# A minibinder against an Actinocorallia transcriptional regulator

We begin with a 68-residue helical minibinder that rests mainly its third and fourth helices against a largely helical patch of its target, a helix-turn-helix transcriptional regulator from Actinocorallia. All the structures and binding effects we discuss are computed, not measured.

Target sequence: MADSLRPSDVAALRFRELRKRRDLTVQQVVDALRDLGMTELTTSVITNLELGRRDGSGRRRMTLEELIALAYVLDVPPLELLAPLGQDVTVTILPGLEVGPYELRNWLTGNSRLGNRPTPDDPEGMRFWNITSEPIRLYDQFAQASKTLHQADLEGRTAEKIGDPQRIQTTRTTYADALQAWAEALNRMHAAGMEPPAYVPKWAADAIEFGFLNDQS

Starting design: GRLTPEDEAWVRRLLARYGLEEEAERLIAAFNNGDYEEFDDVLDEVLDRIPDKEDAVALIEVFAAYVN

Structure prediction before any mutation:
Amino acid sequence: MADSLRPSDVAALRFRELRKRRDLTVQQVVDALRDLGMTELTTSVITNLELGRRDGSGRRRMTLEELIALAYVLDVPPLELLAPLGQDVTVTILPGLEVGPYELRNWLTGNSRLGNRPTPDDPEGMRFWNITSEPIRLYDQFAQASKTLHQADLEGRTAEKIGDPQRIQTTRTTYADALQAWAEALNRMHAAGMEPPAYVPKWAADAIEFGFLNDQS
Amino acid sequence: GRLTPEDEAWVRRLLARYGLEEEAERLIAAFNNGDYEEFDDVLDEVLDRIPDKEDAVALIEVFAAYVN
Repeated sequence: MADSLRPSDVAALRFRELRKRRDLTVQQVVDALRDLGMTELTTSVITNLELGRRDGSGRRRMTLEELIALAYVLDVPPLELLAPLGQDVTVTILPGLEVGPYELRNWLTGNSRLGNRPTPDDPEGMRFWNITSEPIRLYDQFAQASKTLHQADLEGRTAEKIGDPQRIQTTRTTYADALQAWAEALNRMHAAGMEPPAYVPKWAADAIEFGFLNDQS
Repeated sequence: GRLTPEDEAWVRRLLARYGLEEEAERLIAAFNNGDYEEFDDVLDEVLDRIPDKEDAVALIEVFAAYVN
């Protein structure tokens, strides 16, 4: 029997499940929320959120700020609360629009547009999606390139410590290839007007020396 | 990228042999937080103070195993 829940219902149910998996009481969550300055979230309020019950003032729905704070307290990605990952349920994100967890995850992360749209696509909508999702793709590209470069850097350090000439030569080639891909990712962020995340200054200096970046700090 | 508790303990024990207990905490924290710049700075500092090649290689390789 398929369950179709609103996003706030999904978040409340998943919060309860994850809280229990962390072996945390509602009081422990309330204490952590109080430390974050969210003093209005009492045990009664959290319990009503988890059960979807009214507390005398109407149905209590999780706010965005509460979602963020609860994800922080549990030390889970907010996406774990927003999408029923690994479950055979759908989320009713808009009237008449029900989405499964895999598609919802892809939409929320900018990986793909929703496929079951109530109205046909138009060219401006498609273009705007591509524009607004680009920073996510560029961050992902930069993150991956940074990981690959970091690995190559560490392998080069190992080779130098060992002193094996063949290994040194191999790791230098790997480093140069990783550096080139990293510099390209950095260039794409700059061309998009983005402020790149912090990085190792030596990587940029090396990339300039190798001709993969212009000398423009 | 987060070290297991076992690997964190191993890093702490290795660096303690060289009197680098504070540097071990900085290195582990920088790695677990994805702070490439701090990690690089601390690793350089630590490697300058570990004369044993095998220990230096082992330290680098513990972190290299987690980068991807």

On binder helix 3, Tyr36 lies against the target's Ser146, His150 and Trp203, while Asp40 and Asp44 form salt bridges with its Arg157. On helix 4, Ile60 and Ala64 cover target Leu154, and Val67 meets Lys147, His150 and Gln151. Throughout, residues numbered above 68 belong to the target and the rest to the binder. Each round modifies the incumbent, the best design so far.

## Round 1: F39Q, V57S, N68D

Together, F39Q, V57S and N68D rank far lower than the start. Phe39 had rested on target His150, while Val57 and Asn68 only grazed the surface. The variant cannot be placed reliably. Making two hydrophobic side chains polar may be costly, but we cannot single out either.

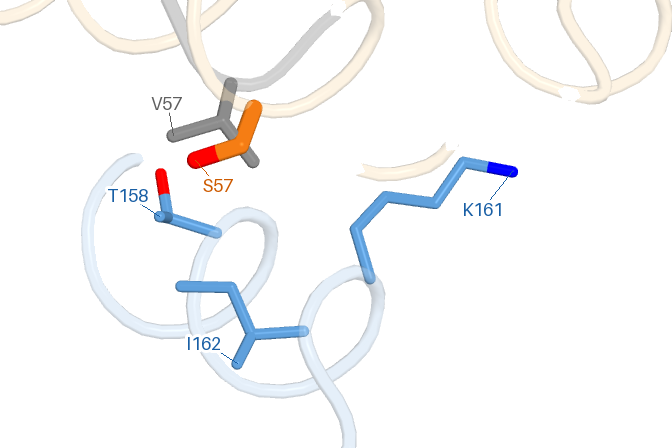
V57S beside target Thr158, Lys161 and Ile162, with the old side chain gray, the new one orange and target residues blue. In every panel, a dashed line is a polar contact in that particular model; the text counts only contacts that most of the models share.

## Round 2: E37K

E37K leaves the ranking about the same, so we keep the start. Lysine leans on target Pro201 just as glutamate did, suggesting that this contact cares little about charge. A new hydrogen bond from the Ala64 backbone to Gln151 brings no evident benefit.

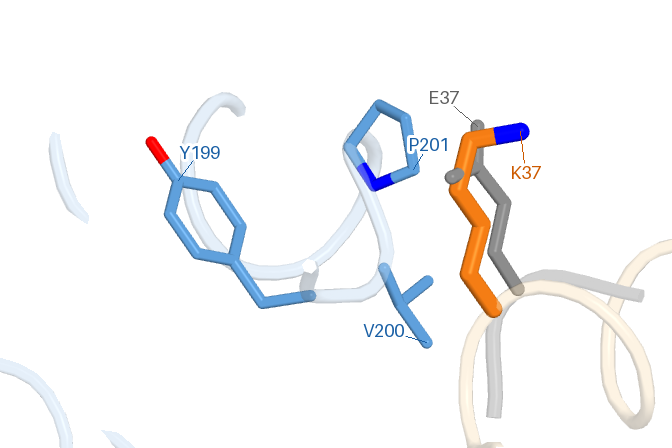
E37K near target Tyr199, Val200 and Pro201.

## Round 3: F39I

With F39I, the modelled interface deteriorates. The phenylalanine ring lay against target His150, which the shorter, branched isoleucine hardly reaches. Elsewhere, Glu61 loses Thr158 and its salt bridge to Arg167, and new contacts with Lys161 and Lys202 apparently do not compensate.

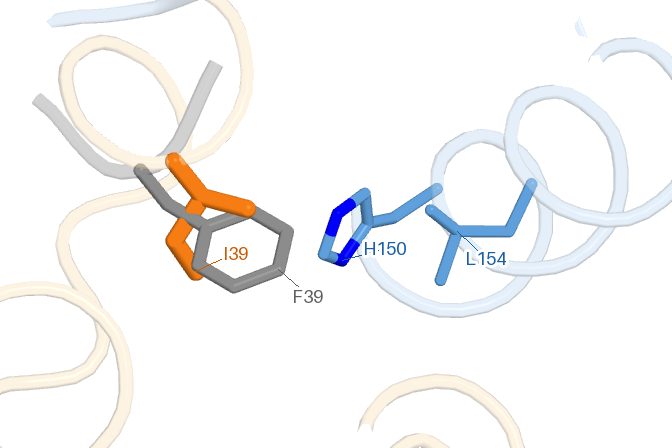
F39I beside target His150 and Leu154.

## Round 4: D40Q, V67E

D40Q with V67E ranks about level and is not kept. Gln40 gives up the Arg157 salt bridge, but hydrogen-bonds to Arg157 and His150 and removes a negative charge near target Asp153. Glu67 also hydrogen-bonds to His150. Gains and losses may cancel.

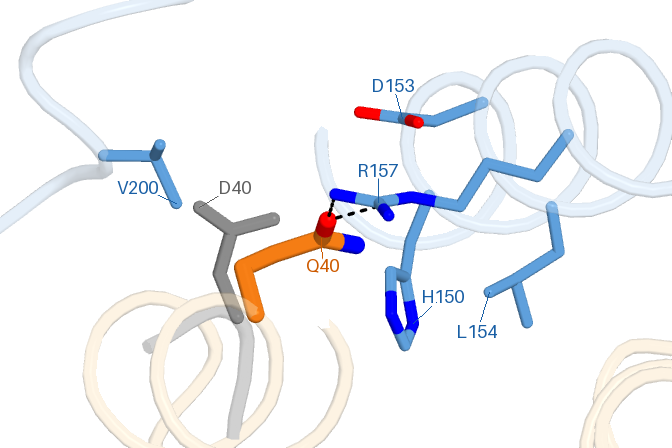
D40Q among target His150, Asp153 and Arg157.

## Round 5: R2H

R2H ranks higher and gives us a new incumbent. Neither arginine nor histidine at this loop position makes lasting contact with the target, so the contacts do not explain the gain.

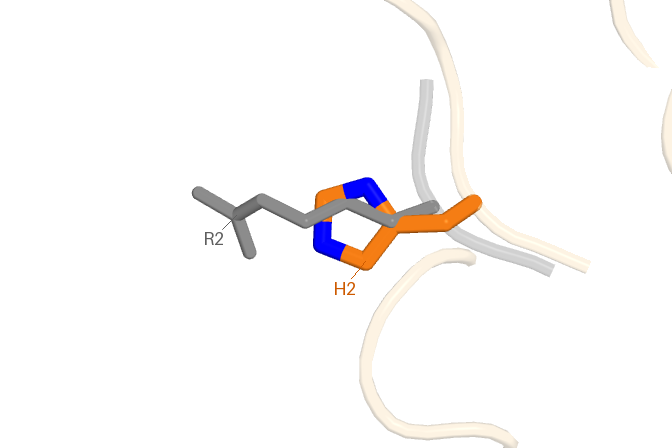
R2H, with no target residue close enough to draw.

## Round 6: D40W, A64W

By the model, D40W plus A64W is far less likely to bind. Asp40 had paired with target Arg157, and little Ala64 sat close against Leu154. No dependable pose emerges; plausibly, two bulky indoles crowd the interface while a salt bridge disappears.

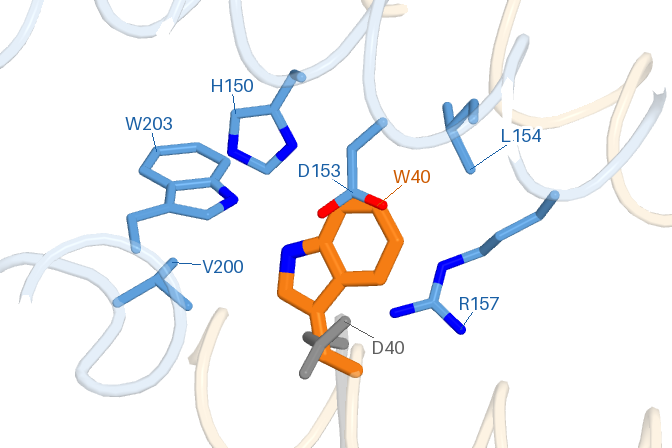
D40W with target His150, Asp153, Arg157 and Val200.

## Round 7: Y36F, E37K, A64V

Combining Y36F, E37K and A64V makes little difference, and the incumbent stays. Phe36 keeps tyrosine's partners and adds Lys147, so the hydroxyl looks dispensable. Lys37 still meets Pro201, and Val64 reaches Glu155 as well as Leu154, while Val67 slips off His150.

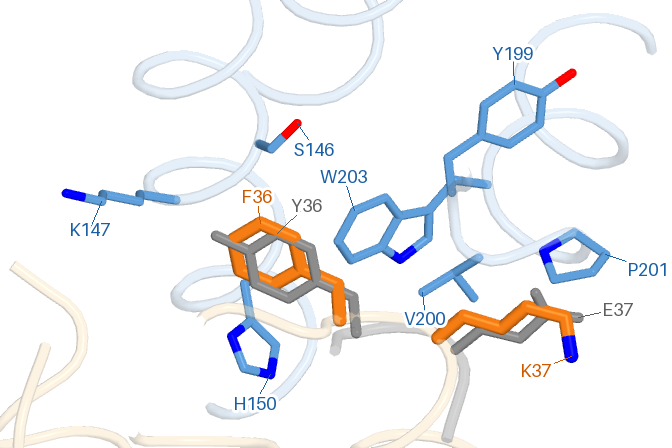
Y36F and E37K near target Ser146, His150, Pro201 and Trp203.

## Round 8: D44L, A64V

The pair D44L and A64V ranks worse. Leucine cannot replace Asp44's salt bridge to target Arg157, and neighboring Leu43 loses that arginine too. Val64 stays on Leu154. Since A64V was tolerated in round 7, the lost charge pair is the likelier cause, though it is not isolated.

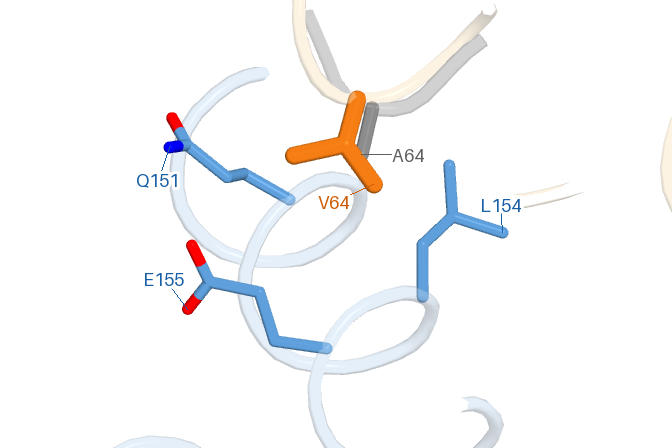
A64V beside target Gln151, Leu154 and Glu155.

## Round 9: D52S, I60L

The modelled interface improves with D52S and I60L, and both carry forward. Loop position 52 has no stable target partner before or after. Ile60 touched Leu154 and Arg157, whereas Leu60 touches Arg157 and Thr158. Leucine branches farther from the backbone and generally suits helices better, which may help, but either substitution could be responsible.

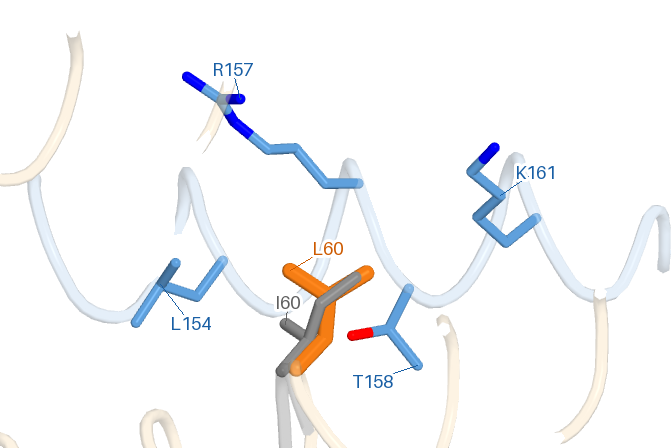
I60L among target Leu154, Arg157, Thr158 and Lys161.

## Round 10: V57M, L60W, V67N

V57M, L60W and V67N send the design far down the ranking, with no trustworthy pose. All three alter helix 4's contact face: Val57 had lain on target Lys161 and Ile162, Leu60 on Arg157 and Thr158, and Val67 around His150. Extra bulk or added polarity could spoil that fit.

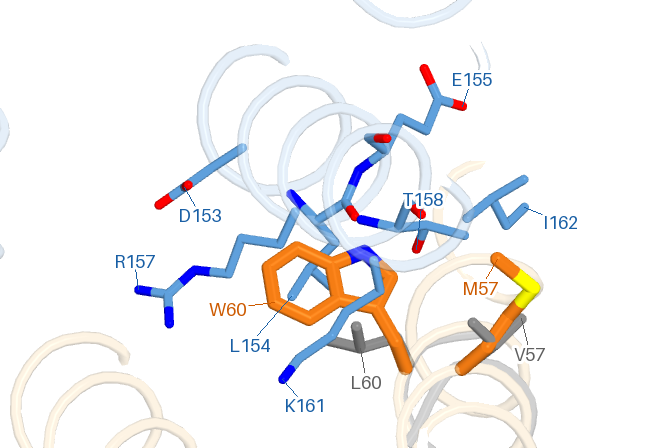
L60W and V57M, laid onto the earlier design's pose, near target Arg157, Thr158, Lys161 and Ile162.

## Round 11: Y36P, L60V, N68P

A design carrying Y36P, L60V and N68P ranks far worse. Its placement is uncertain, so we reason from chemistry. Proline removes the ring that met target His150 and Trp203 and may distort helix 3, while valine shortens position 60's reach toward Arg157.

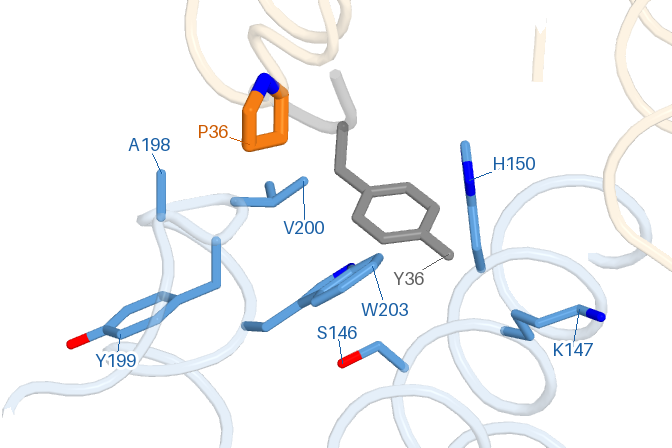
Y36P beside target Ser146, His150 and Trp203.

## Round 12: D44G, L60Q, E61D

With D44G, L60Q and E61D, predicted binding becomes far less likely. The model finds no convincing arrangement. Glycine removes a salt bridge to target Arg157 and may loosen the helix, while the other substitutions change two side chains that rested on Thr158.

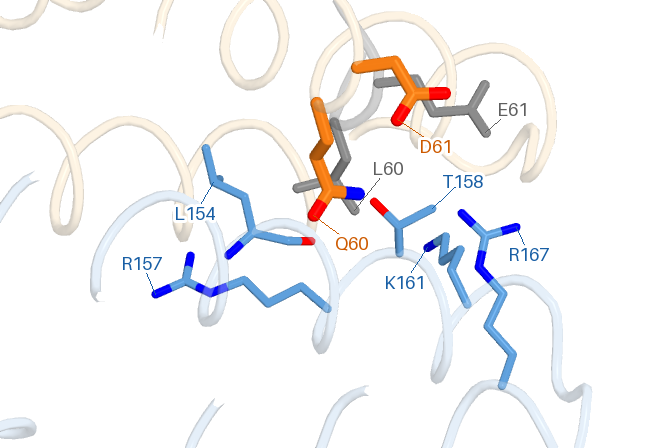
L60Q and E61D near target Arg157, Thr158 and Arg167.

## Round 13: A56S

A56S ranks alongside the incumbent without replacing it. Serine sits against target Lys161 as alanine did, so either small side chain seems acceptable.

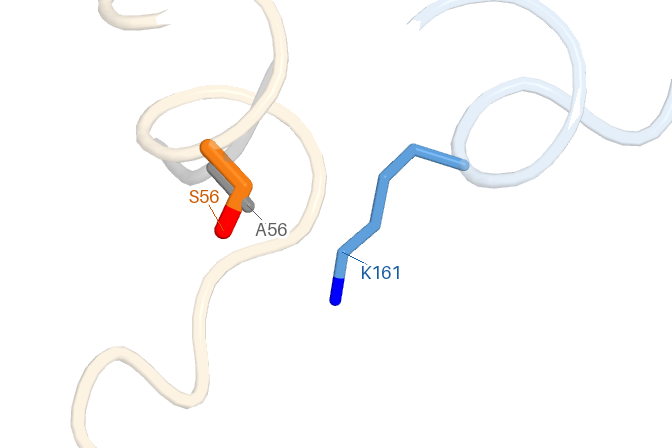
A56S beside target Lys161.

## Round 14: Y36F, L47R

Under Y36F and L47R, the modelled interface deteriorates sharply. Phe36 retains the aromatic contacts, as in round 7, which points suspicion at L47R. Leu47 only brushed target Arg157 and Lys161; Arg47 holds no contact, and Ala56 loses Lys161. Those two positive target residues may repel the new arginine.

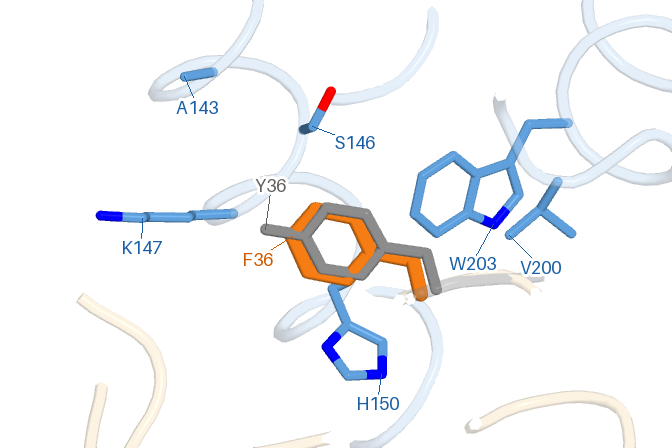
Y36F among target Ser146, Lys147, His150 and Trp203.

## Round 15: Y36D, L47W, L60Q

Y36D, L47W and L60Q together rank lower. Asp36 hydrogen-bonds to target Ser146 and His150, Trp47 spreads from Leu154 to Lys161, and Gln60 shifts to Leu154 and Glu155. Meanwhile, Phe31, Val57 and Glu61 each lose a contact. The new interactions may not repay the packing they displace.

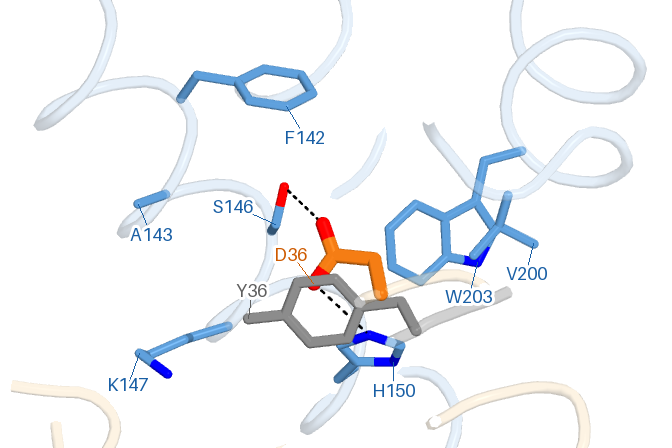
Y36D near target Ser146, His150 and Trp203.

## Round 16: E37K, V62H, Y66N

By the model, E37K, V62H and Y66N make the design more likely to bind, and it becomes the incumbent. Lys37 now lies against target Tyr199 as well as Pro201, while positions 62 and 66 have no persistent target contact before or after. E37K alone was neutral earlier, so the gain may depend on the combination or on indirect effects.

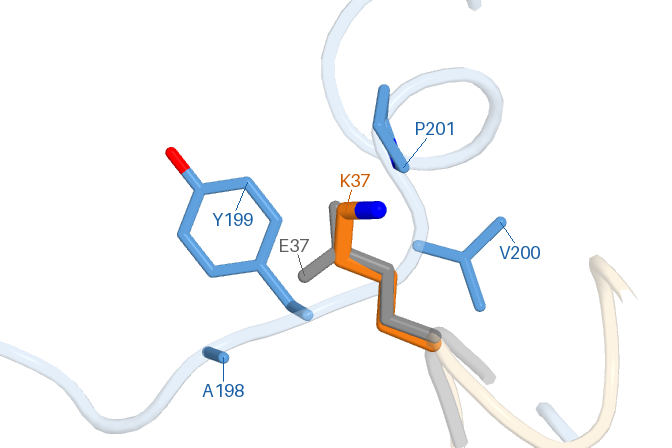
E37K beside target Tyr199 and Pro201.

## Round 17: D7G

D7G leaves the ranking essentially unchanged and is not adopted. This helix 1 position does not steadily engage the target with either residue.

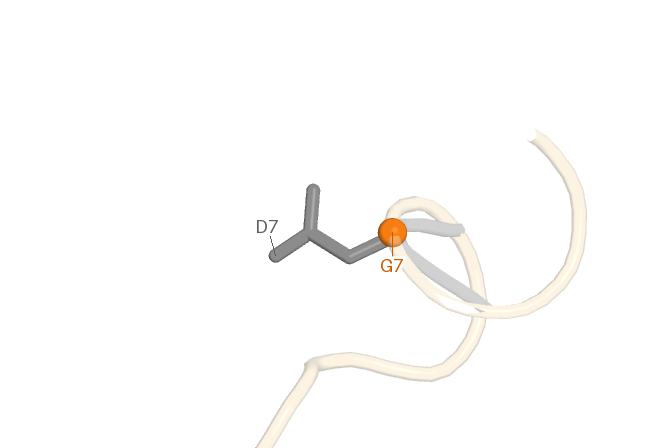
D7G, with no target residue near enough to show.

## The resulting design and what the target wants

The best design comes from round 16 and carries R2H, E37K, D52S, I60L, V62H and Y66N. It ranks far higher than the start, and its interface is predicted with confidence.

Final design: GHLTPEDEAWVRRLLARYGLEEEAERLIAAFNNGDYKEFDDVLDEVLDRIPSKEDAVALLEHFAANVN

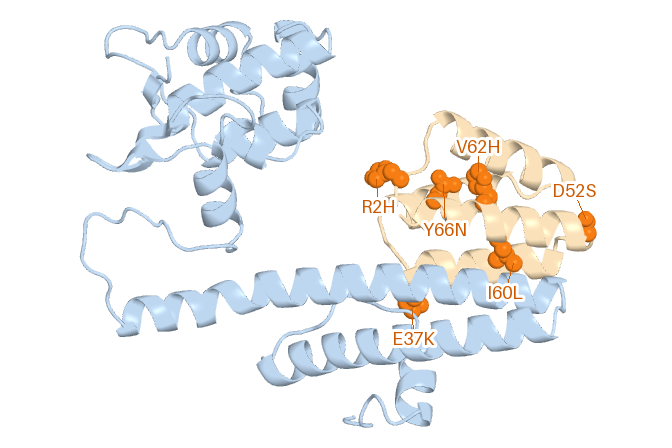
The whole final complex, with the target pale blue, the binder pale orange and side chains that differ from the start as orange spheres.

The predictions favor aromatic rings at binder positions 36 and 39, against target His150, and an acid at 44, facing Arg157. Position 40 suits a polar partner for that same arginine. Along helix 4, they favor modest hydrophobic side chains: valine at 57 and 67, leucine at 60 and something small at 64. Lysine fits at 37, beside the target's Tyr199 and Pro201. Several retained substitutions lie outside the interface, and their contribution remains unexplained.

The predictions disfavor isoleucine at 39 and, judging only from combined substitutions, tryptophan at 40, 60 or 64, glutamine at 60, proline or aspartate at 36, losing the acid at 44, and arginine at 47 near the target's Arg157 and Lys161.